# Editing a minibinder against a Pseudomonas peptidase

The target is a peptidase from Pseudomonas, or possibly one domain of it: MPLTKPNQQLRRDLKAIASNVERSCVDLVKFAEKLSDADAIALMGLVGTLYEEADRLVGYADEIKVGRITRSKPE

The starting binder is: SEAERLYERLETLVRAARRSADPDEIRALLEEFEEVFERLRSSGDSSPRLVATARVMYIQLRRLYRRALRRQ

A model of the two together, with the target as the first chain:
């Protein structure tokens, strides 16, 4: 079944946000190379968290595609 | 050094996983990653910075595995 327009838009938005986060993480890893050990360790921990959040968003987008998550029409 | 050799092995495993679409192959790579990572953490010449970087690679490998499962 084709997705309704609100669900198509939400799926696209979630994937776009995840992609933007992943791209930012690449830059953050490069910045960590310039930091002290303590700051680099802290930043790499945040990078790991951000990658996990991006993966959750991709998972939600996949659930929308298969119909397990749906956005209702506004009334 | 042993820590550098172990770290290079971790990088190799992640690169192999990135080329794979087979979740069974990626799971096997993830299992080896876990074994090598534990040796890195226990190594006398590893640094906390090196371990932190390896942990990010572990998270990336887990992401690849989850994505491969979703595409079955």
């Amino acid at each position: 079944m084709p997705l309704t327009k609100p669900n198509q838009q939400l799926r696209r938005d979630l994937k776009a946000i995840a992609s933007n986060v992943e791209r930012s993480c690449v830059d953050l890893v490069k910045f960590a190379e310039k930091l002290s050990d303590a700051d680099a360790i802290a930043l790499m921990g945040l990078v790991g968290t951000l990658y996990e959040e991006a993966d959750r968003l991709v998972g939600y987008a996949d659930e929308i595609k298969v119909g397990r998550i749906t956005r209702s029409k506004p009334e | 050094s042993e820590a550098e050799r172990l770290y290079e092995r971790l990088e190799t495993l992640v690169r192999a996983a990135r080329r794979s679409a087979d979740p069974d192959e990626i799971r096997a790579l993830l299992e080896e990653f876990e074994e090598v990572f534990e040796r890195l953490r226990s190594s006398g010449d590893s640094s906390p910075r090196l371990v932190a970087t390896a942990r990010v690679m572990y998270i990336q490998l887990r992401r690849l595995y989850r994505r491969a499962l979703r595409r079955q």

Every structure and binding outcome described here comes from computational prediction rather than measurement.

Mutant 1. Carrying I59->N, the binder is predicted to bind less well than the starting design. In helix 3 of the binder, I59 lies against the target's G48; with asparagine there, the complex cannot be modelled with confidence. Glycine has no side chain and leaves a shallow patch that a hydrophobic group can cover, so a polar amide may be a poor substitute. The edit is dropped.

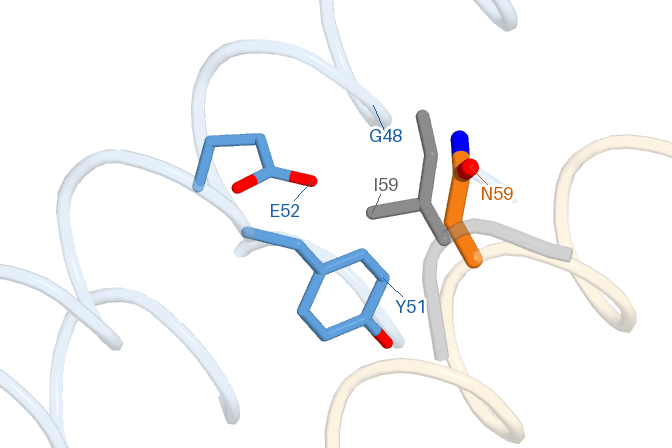
The I59->N edit, with the old side chain in gray, the new one in orange and target residues G48, Y51 and E52 in blue. These views use one predicted model apiece and draw its polar contacts as dashes; only those that persist from model to model count as bonds in the text.

Mutant 2. Following R49->K, the binder is expected to hold the target about as tightly as the starting design. R49, in helix 3, hydrogen-bonds to the target backbone at A32, E33 and L35, rests against D37, A40 and I41, and forms a salt bridge with D37. Lysine keeps the packing and salt bridge but loses the hydrogen bonds, and binder I59 leaves target G48. A long, positive side chain seems sufficient in this setting, but brings no gain, so R49 stays.

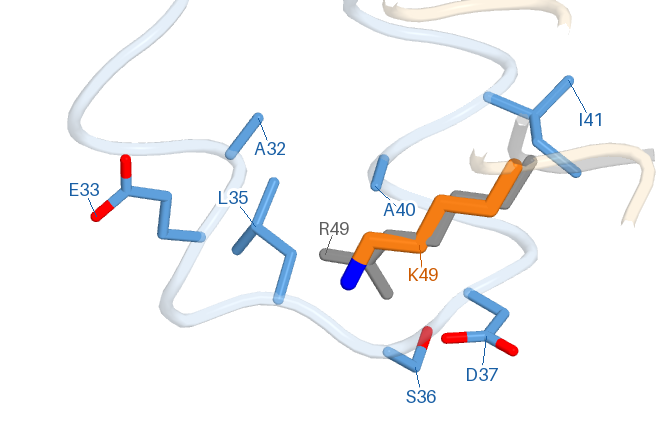
R49->K beside target residues A32 and E33, L35 to D37, A40 and I41.

Mutant 3. With R63->Y on the binder, predicted affinity roughly matches that of the starting design. R63, further along helix 3, touches target E22, Y51 and D55 and pairs its charge with E22. Tyrosine gives up the salt bridge but keeps those neighbors and adds A54. Binder A52 also replaces T53 against target M44, and binder R70 reaches target V58. The added packing may offset the lost charge pair. The edit is not kept.

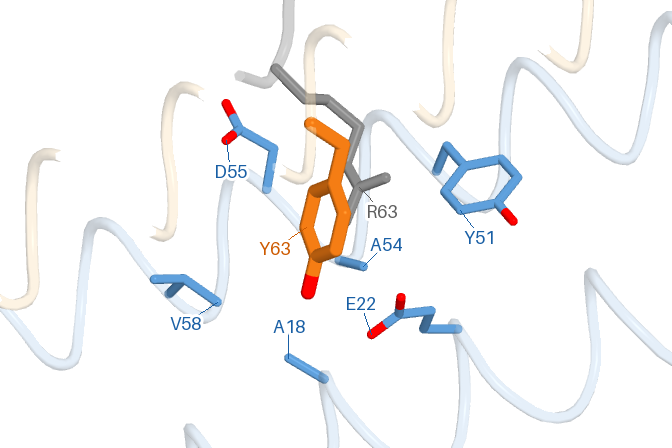
R63->Y among target residues including E22, Y51, A54 and D55.

Mutant 4. Against the starting design, R49->Q is predicted to lose heavily on binding. No reliable placement emerges for this mutant, so its new contacts are unknown. Glutamine can donate hydrogen bonds, but it is shorter than arginine and cannot form a salt bridge with target D37. Since lysine is tolerated, the missing charge or reach is the likely cause.

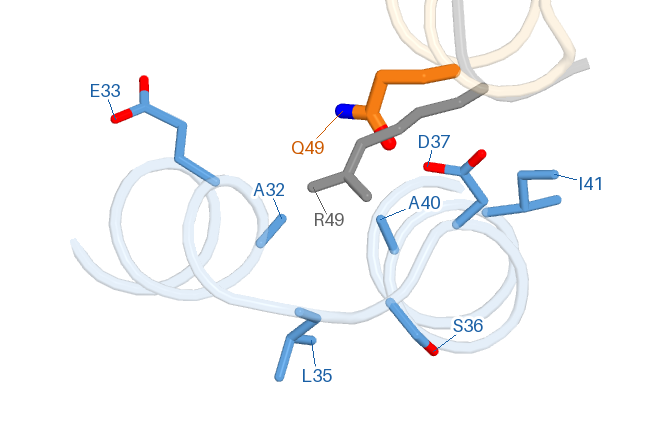
R49->Q near the target's A32, E33, L35 and D37.

Mutant 5. Carrying R49->T, the binder is greatly impaired in predicted binding relative to the starting design. Again the modelled complex is too uncertain to interpret. Threonine is short, neutral and branched close to the backbone, so it probably cannot span the distance to the target loop around L35, and it offers D37 no opposite charge.

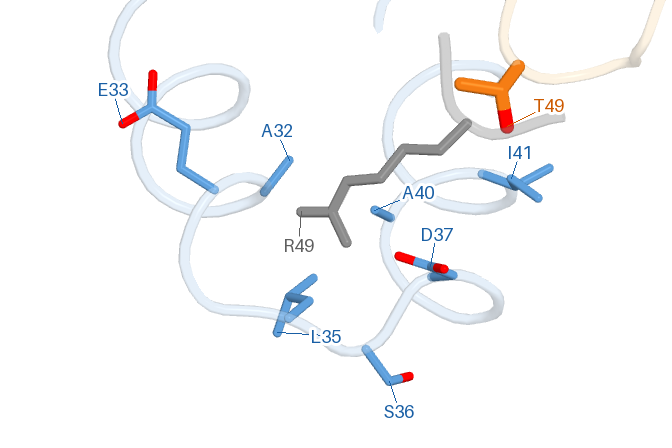
R49->T with target residues L35, S36, D37 and their neighbors.

Mutant 6. Following R49->H, the binder is expected to bind far less tightly than the starting design, which remains the best design so far. This mutant also lacks a dependable bound structure. Histidine has a short, rigid reach and is mostly uncharged at neutral pH. Taken with glutamine and threonine, it suggests that polarity alone cannot replace a long, positive side chain beside target D37.

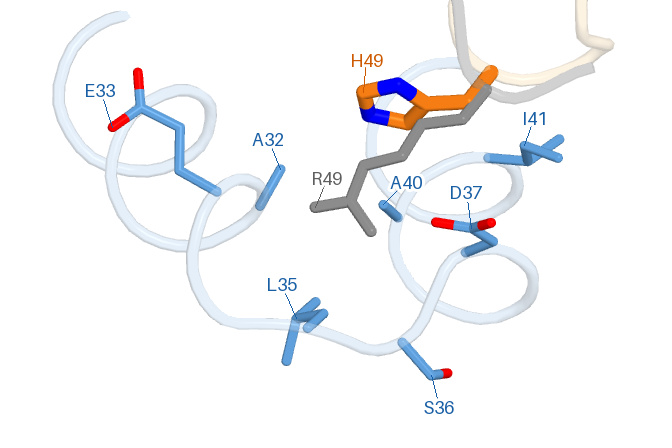
R49->H alongside target residues including E33, D37, A40 and I41.

Mutant 7. With R55->E on the binder, computed affinity is about level with the best design so far. Position 55 belongs to helix 3, but neither arginine nor glutamate makes a lasting contact with the target there. That may be why even a charge reversal has little effect: a residue can sit on the binding helix without joining the interface. R55 is retained.

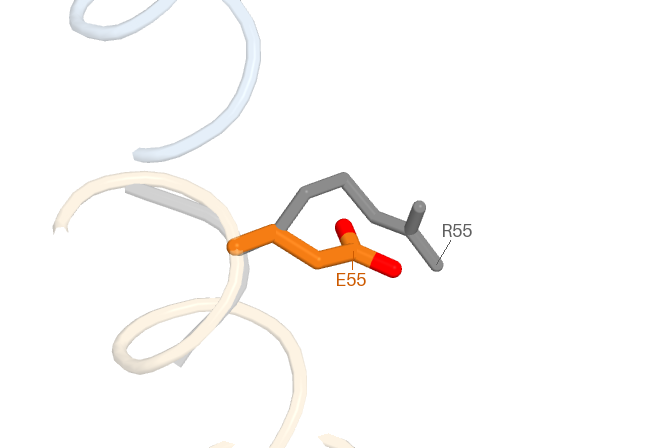
R55->E, with no target residue near enough to be drawn.

Mutant 8. Against the best design so far, Q60->D likely ties on predicted binding. Q60 in helix 3 leans on target Y51, whereas the shorter aspartate only grazes the ring. Binder T53 also loses its contact with target M44. These contacts seem to contribute little in this design, and the edit is set aside.

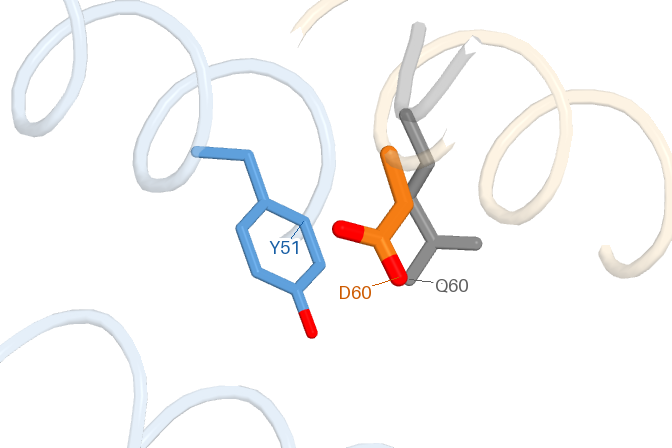
Q60->D next to the target's Y51.

Mutant 9. Carrying E11->K, the binder is predicted to bind much better than the best design so far. Position 11 is in helix 1, and neither side chain steadily touches the target. Elsewhere, binder A52 gains contact with target M44, while T53 loosens from M44 and I59 leaves target G48. These shifts do not explain so large a gain. One possibility is electrostatic: the target site includes the acidic E22, E33, D37 and D55, and may favor a more positive partner at this position. The edit is carried forward.

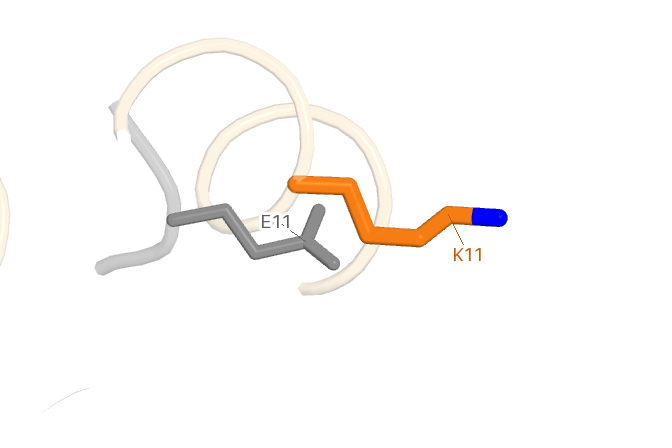
E11->K, with no target residue close enough to appear.

Mutant 10. Following R49->K, now on top of E11->K, the binder is expected to bind less tightly than the best design so far. Lysine keeps the salt bridge with target D37 and still lies against D37 and A40, but loses I41 and the backbone hydrogen bonds to A32, E33 and L35. In mutant 2 the same edit preserves the I41 contact and ties, so lysine's adequacy may depend on how much of arginine's surroundings it can still engage. R49 stays.

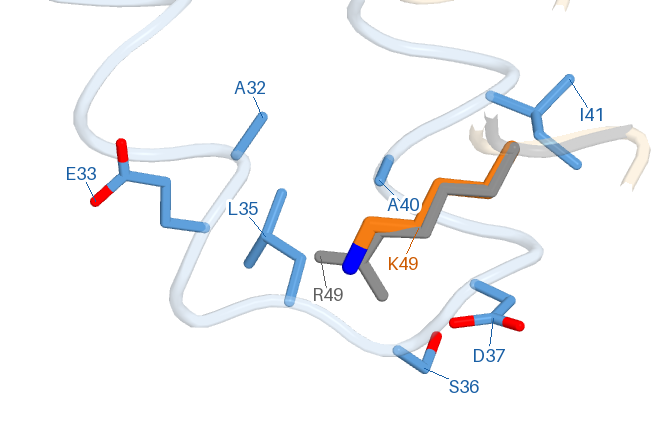
R49->K with target residues including A32, E33, L35, D37 and I41.

Mutant 11. With T53->I on the binder, predicted affinity rises above that of the best design so far. T53 in helix 3 only brushes target M44, whereas isoleucine settles against A32, E33 and M44. A larger, nonpolar side chain plausibly fills this partly hydrophobic patch better. Helix 1 engages too: binder Y7 lies against target E33 and hydrogen-bonds to it, and K11 forms a salt bridge with the same glutamate. In exchange, binder R49 loses its hydrogen bonds to target A32 and L35 and its contact with I41. The gain may reflect this whole rearrangement. The edit joins E11->K in the best design so far.

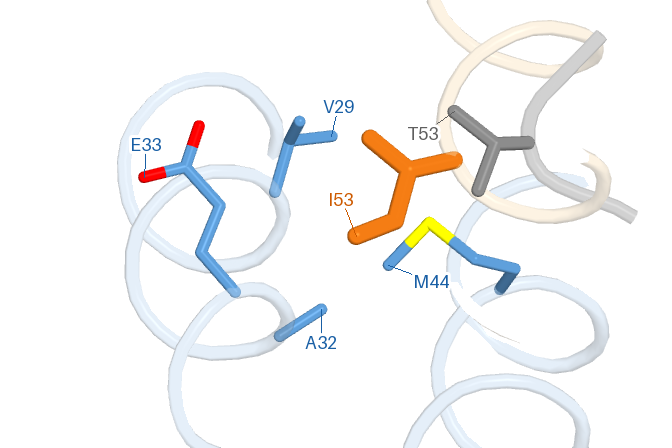
T53->I among target residues V29, A32, E33 and M44.

Mutant 12. Against the best design so far, now E11->K/T53->I, R49->K is predicted to tie on binding. Here arginine hydrogen-bonds to the backbone of target E33, touches D37 and A40, and holds D37 through a salt bridge and a backbone hydrogen bond. Lysine loses those bonds to D37, but hydrogen-bonds to the backbone of E33 and L35 and lies along E33, D37 and A40. The trade appears even, showing how the cost of one edit can vary with the rest of the design. Arginine is kept.

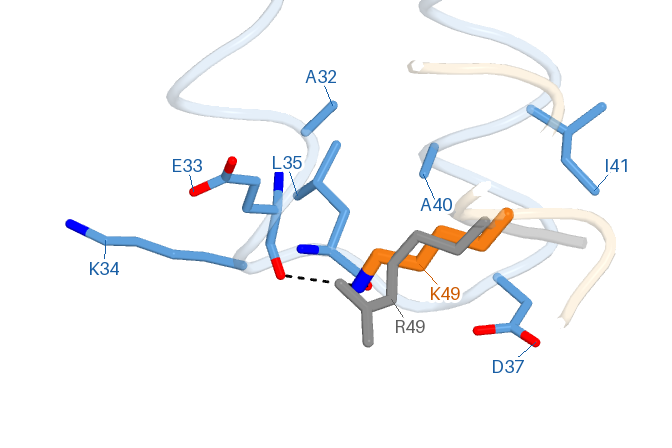
R49->K beside target residues A32 to L35, D37, A40 and I41.

Mutant 13. Carrying R67->K, the binder is essentially unchanged in modelled binding from the best design so far. Near the end of helix 3, either side chain forms a salt bridge with target E22. A positive charge seems to be all this contact needs, without arginine's particular shape. The edit is not adopted.

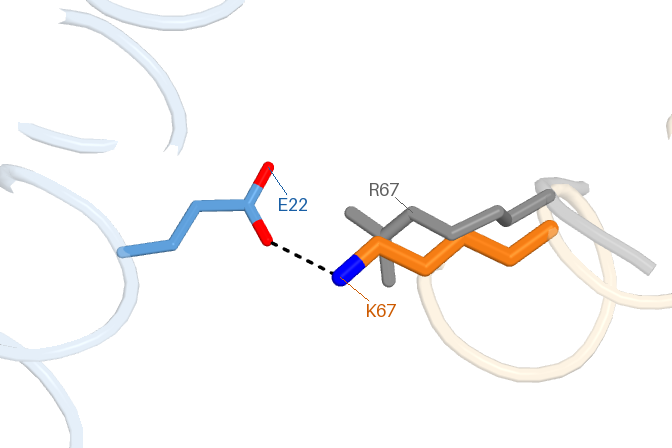
R67->K opposite the target's E22.

Mutant 14. Following R63->L, the binder is expected to bind far less tightly than the best design so far. In this design R63 forms salt bridges with target E22 and D55 and rests on Y51; the leucine mutant cannot be placed reliably. Lost charge may be only part of the reason, since tyrosine ties in mutant 3, although in an earlier design. Tyrosine offers a broad ring and a polar tip, while leucine may be too short and nonpolar for this acidic patch. R63 stays.

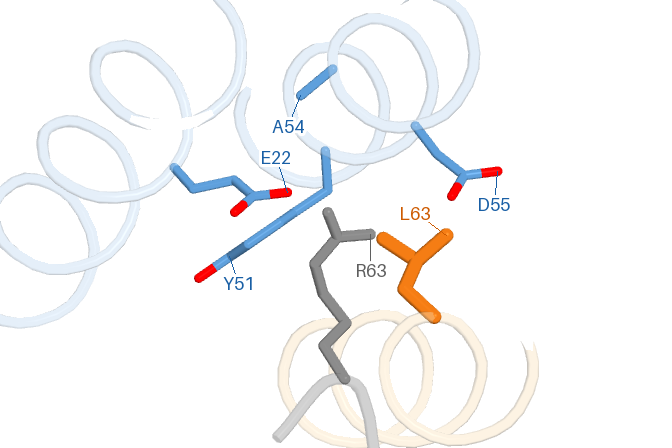
R63->L with target residues E22, Y51, A54 and D55.

Mutant 15. With Y7->N on the binder, predicted affinity falls far below that of the best design so far. From helix 1, Y7 both touches and hydrogen-bonds to target E33, whereas asparagine makes no stable contact. Binder I53 also loses target A32 and E33, and binder V56 loses V29, although R49 regains its hydrogen bonds to the target backbone at A32 and L35. This partly reverses the rearrangement in mutant 11, suggesting that tyrosine helps hold the binder where I53 fits well. Y7 is retained.

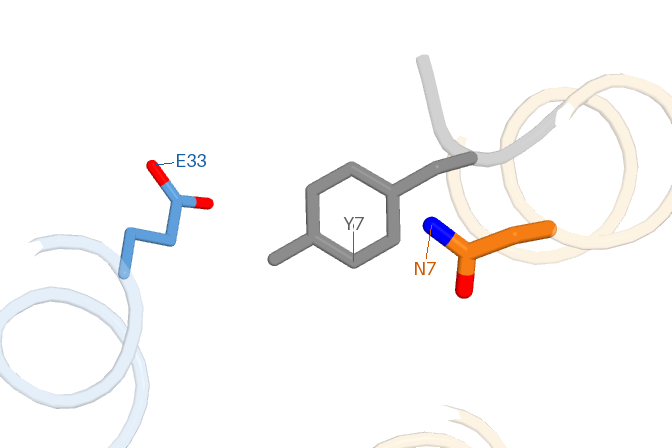
Y7->N near the target's E33.

Mutant 16. Against the best design so far, A3->G likely ties on computed binding. Neither residue, at the start of helix 1, has a persistent contact with the target. Glycine generally destabilizes helices, but that probably matters less so near the end of the chain. The edit is left out.

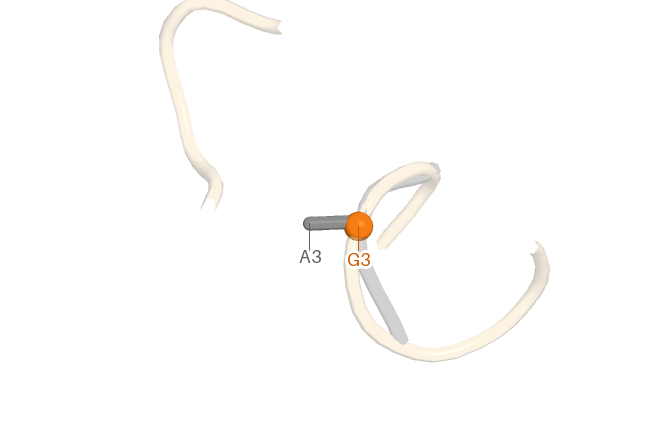
A3->G, with no target residue within drawing range.

Mutant 17. Carrying E35->A, the binder is predicted to bind about as well as the best design so far. Binder position 35 lies in helix 2 and makes no regular target contact before or after. As with the charge reversal in mutant 7, the result suggests that where a charge sits matters more than the binder's net charge. E35 stays.

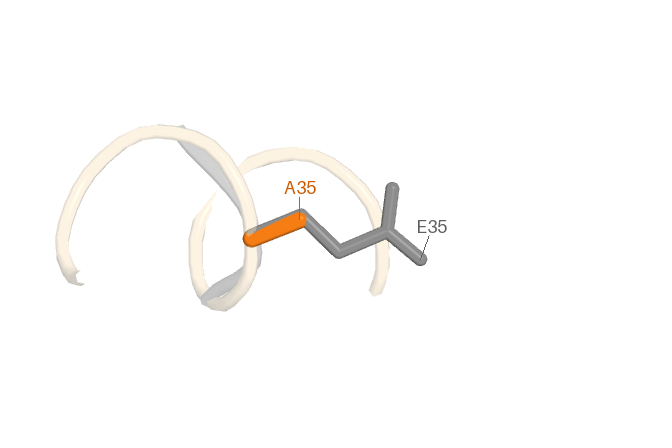
The binder's E35->A edit, with no target residue close enough to show.

Mutant 18. Following Y58->H, the binder is expected to bind about as tightly as the best design so far. Although position 58 is in helix 3, neither ring consistently meets the target, which probably explains the tolerance. The edit is not carried forward.

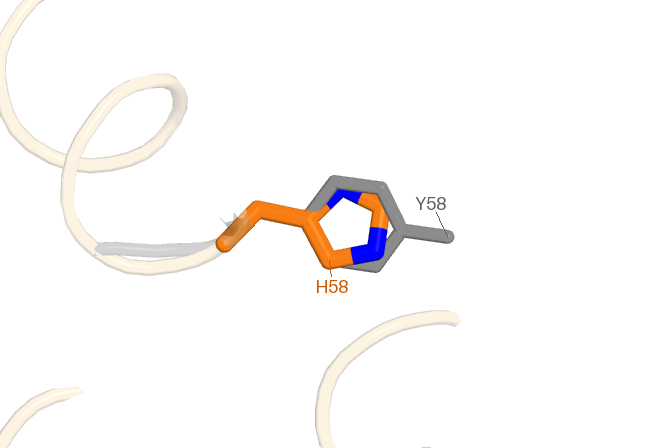
Y58->H, with no target residue near enough to include.

The best design overall is mutant 11, E11->K/T53->I, which has a confidently modelled interface and is predicted to bind far better than the start. Its sequence is: SEAERLYERLKTLVRAARRSADPDEIRALLEEFEEVFERLRSSGDSSPRLVAIARVMYIQLRRLYRRALRRQ

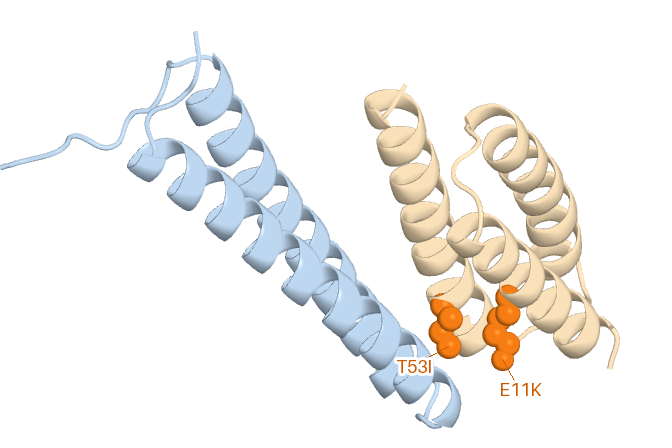
The whole final complex, with the target in pale blue, the binder in pale orange and the edited side chains K11 and I53 as orange spheres.

The predictions favor a binder that lays hydrophobic residues over the target's M44 region and meets the surrounding acids with positive charges. Helix 3 carries most of this interface. Binder A52, I53 and V56 gather around target M44, with isoleucine preferred to threonine at 53, while I59 and Q60 meet target Y51. At one end, position 49 needs a long, positive side chain beside target D37, and arginine is more dependable than lysine. At the other, R63, R66 and R67 pair with target E22 and D55. Lysine serves equally at 67, and tyrosine is tolerated at 63 in the starting design.

On helix 1, the predictions favor tyrosine at 7 and lysine at 11, both meeting target E33 in the final model. They argue against shorter, neutral residues at 49, leucine at 63, and asparagine at 7 or 59. The edits tried at binder positions 3, 35, 55 and 58, which lack lasting target contacts, make little predicted difference.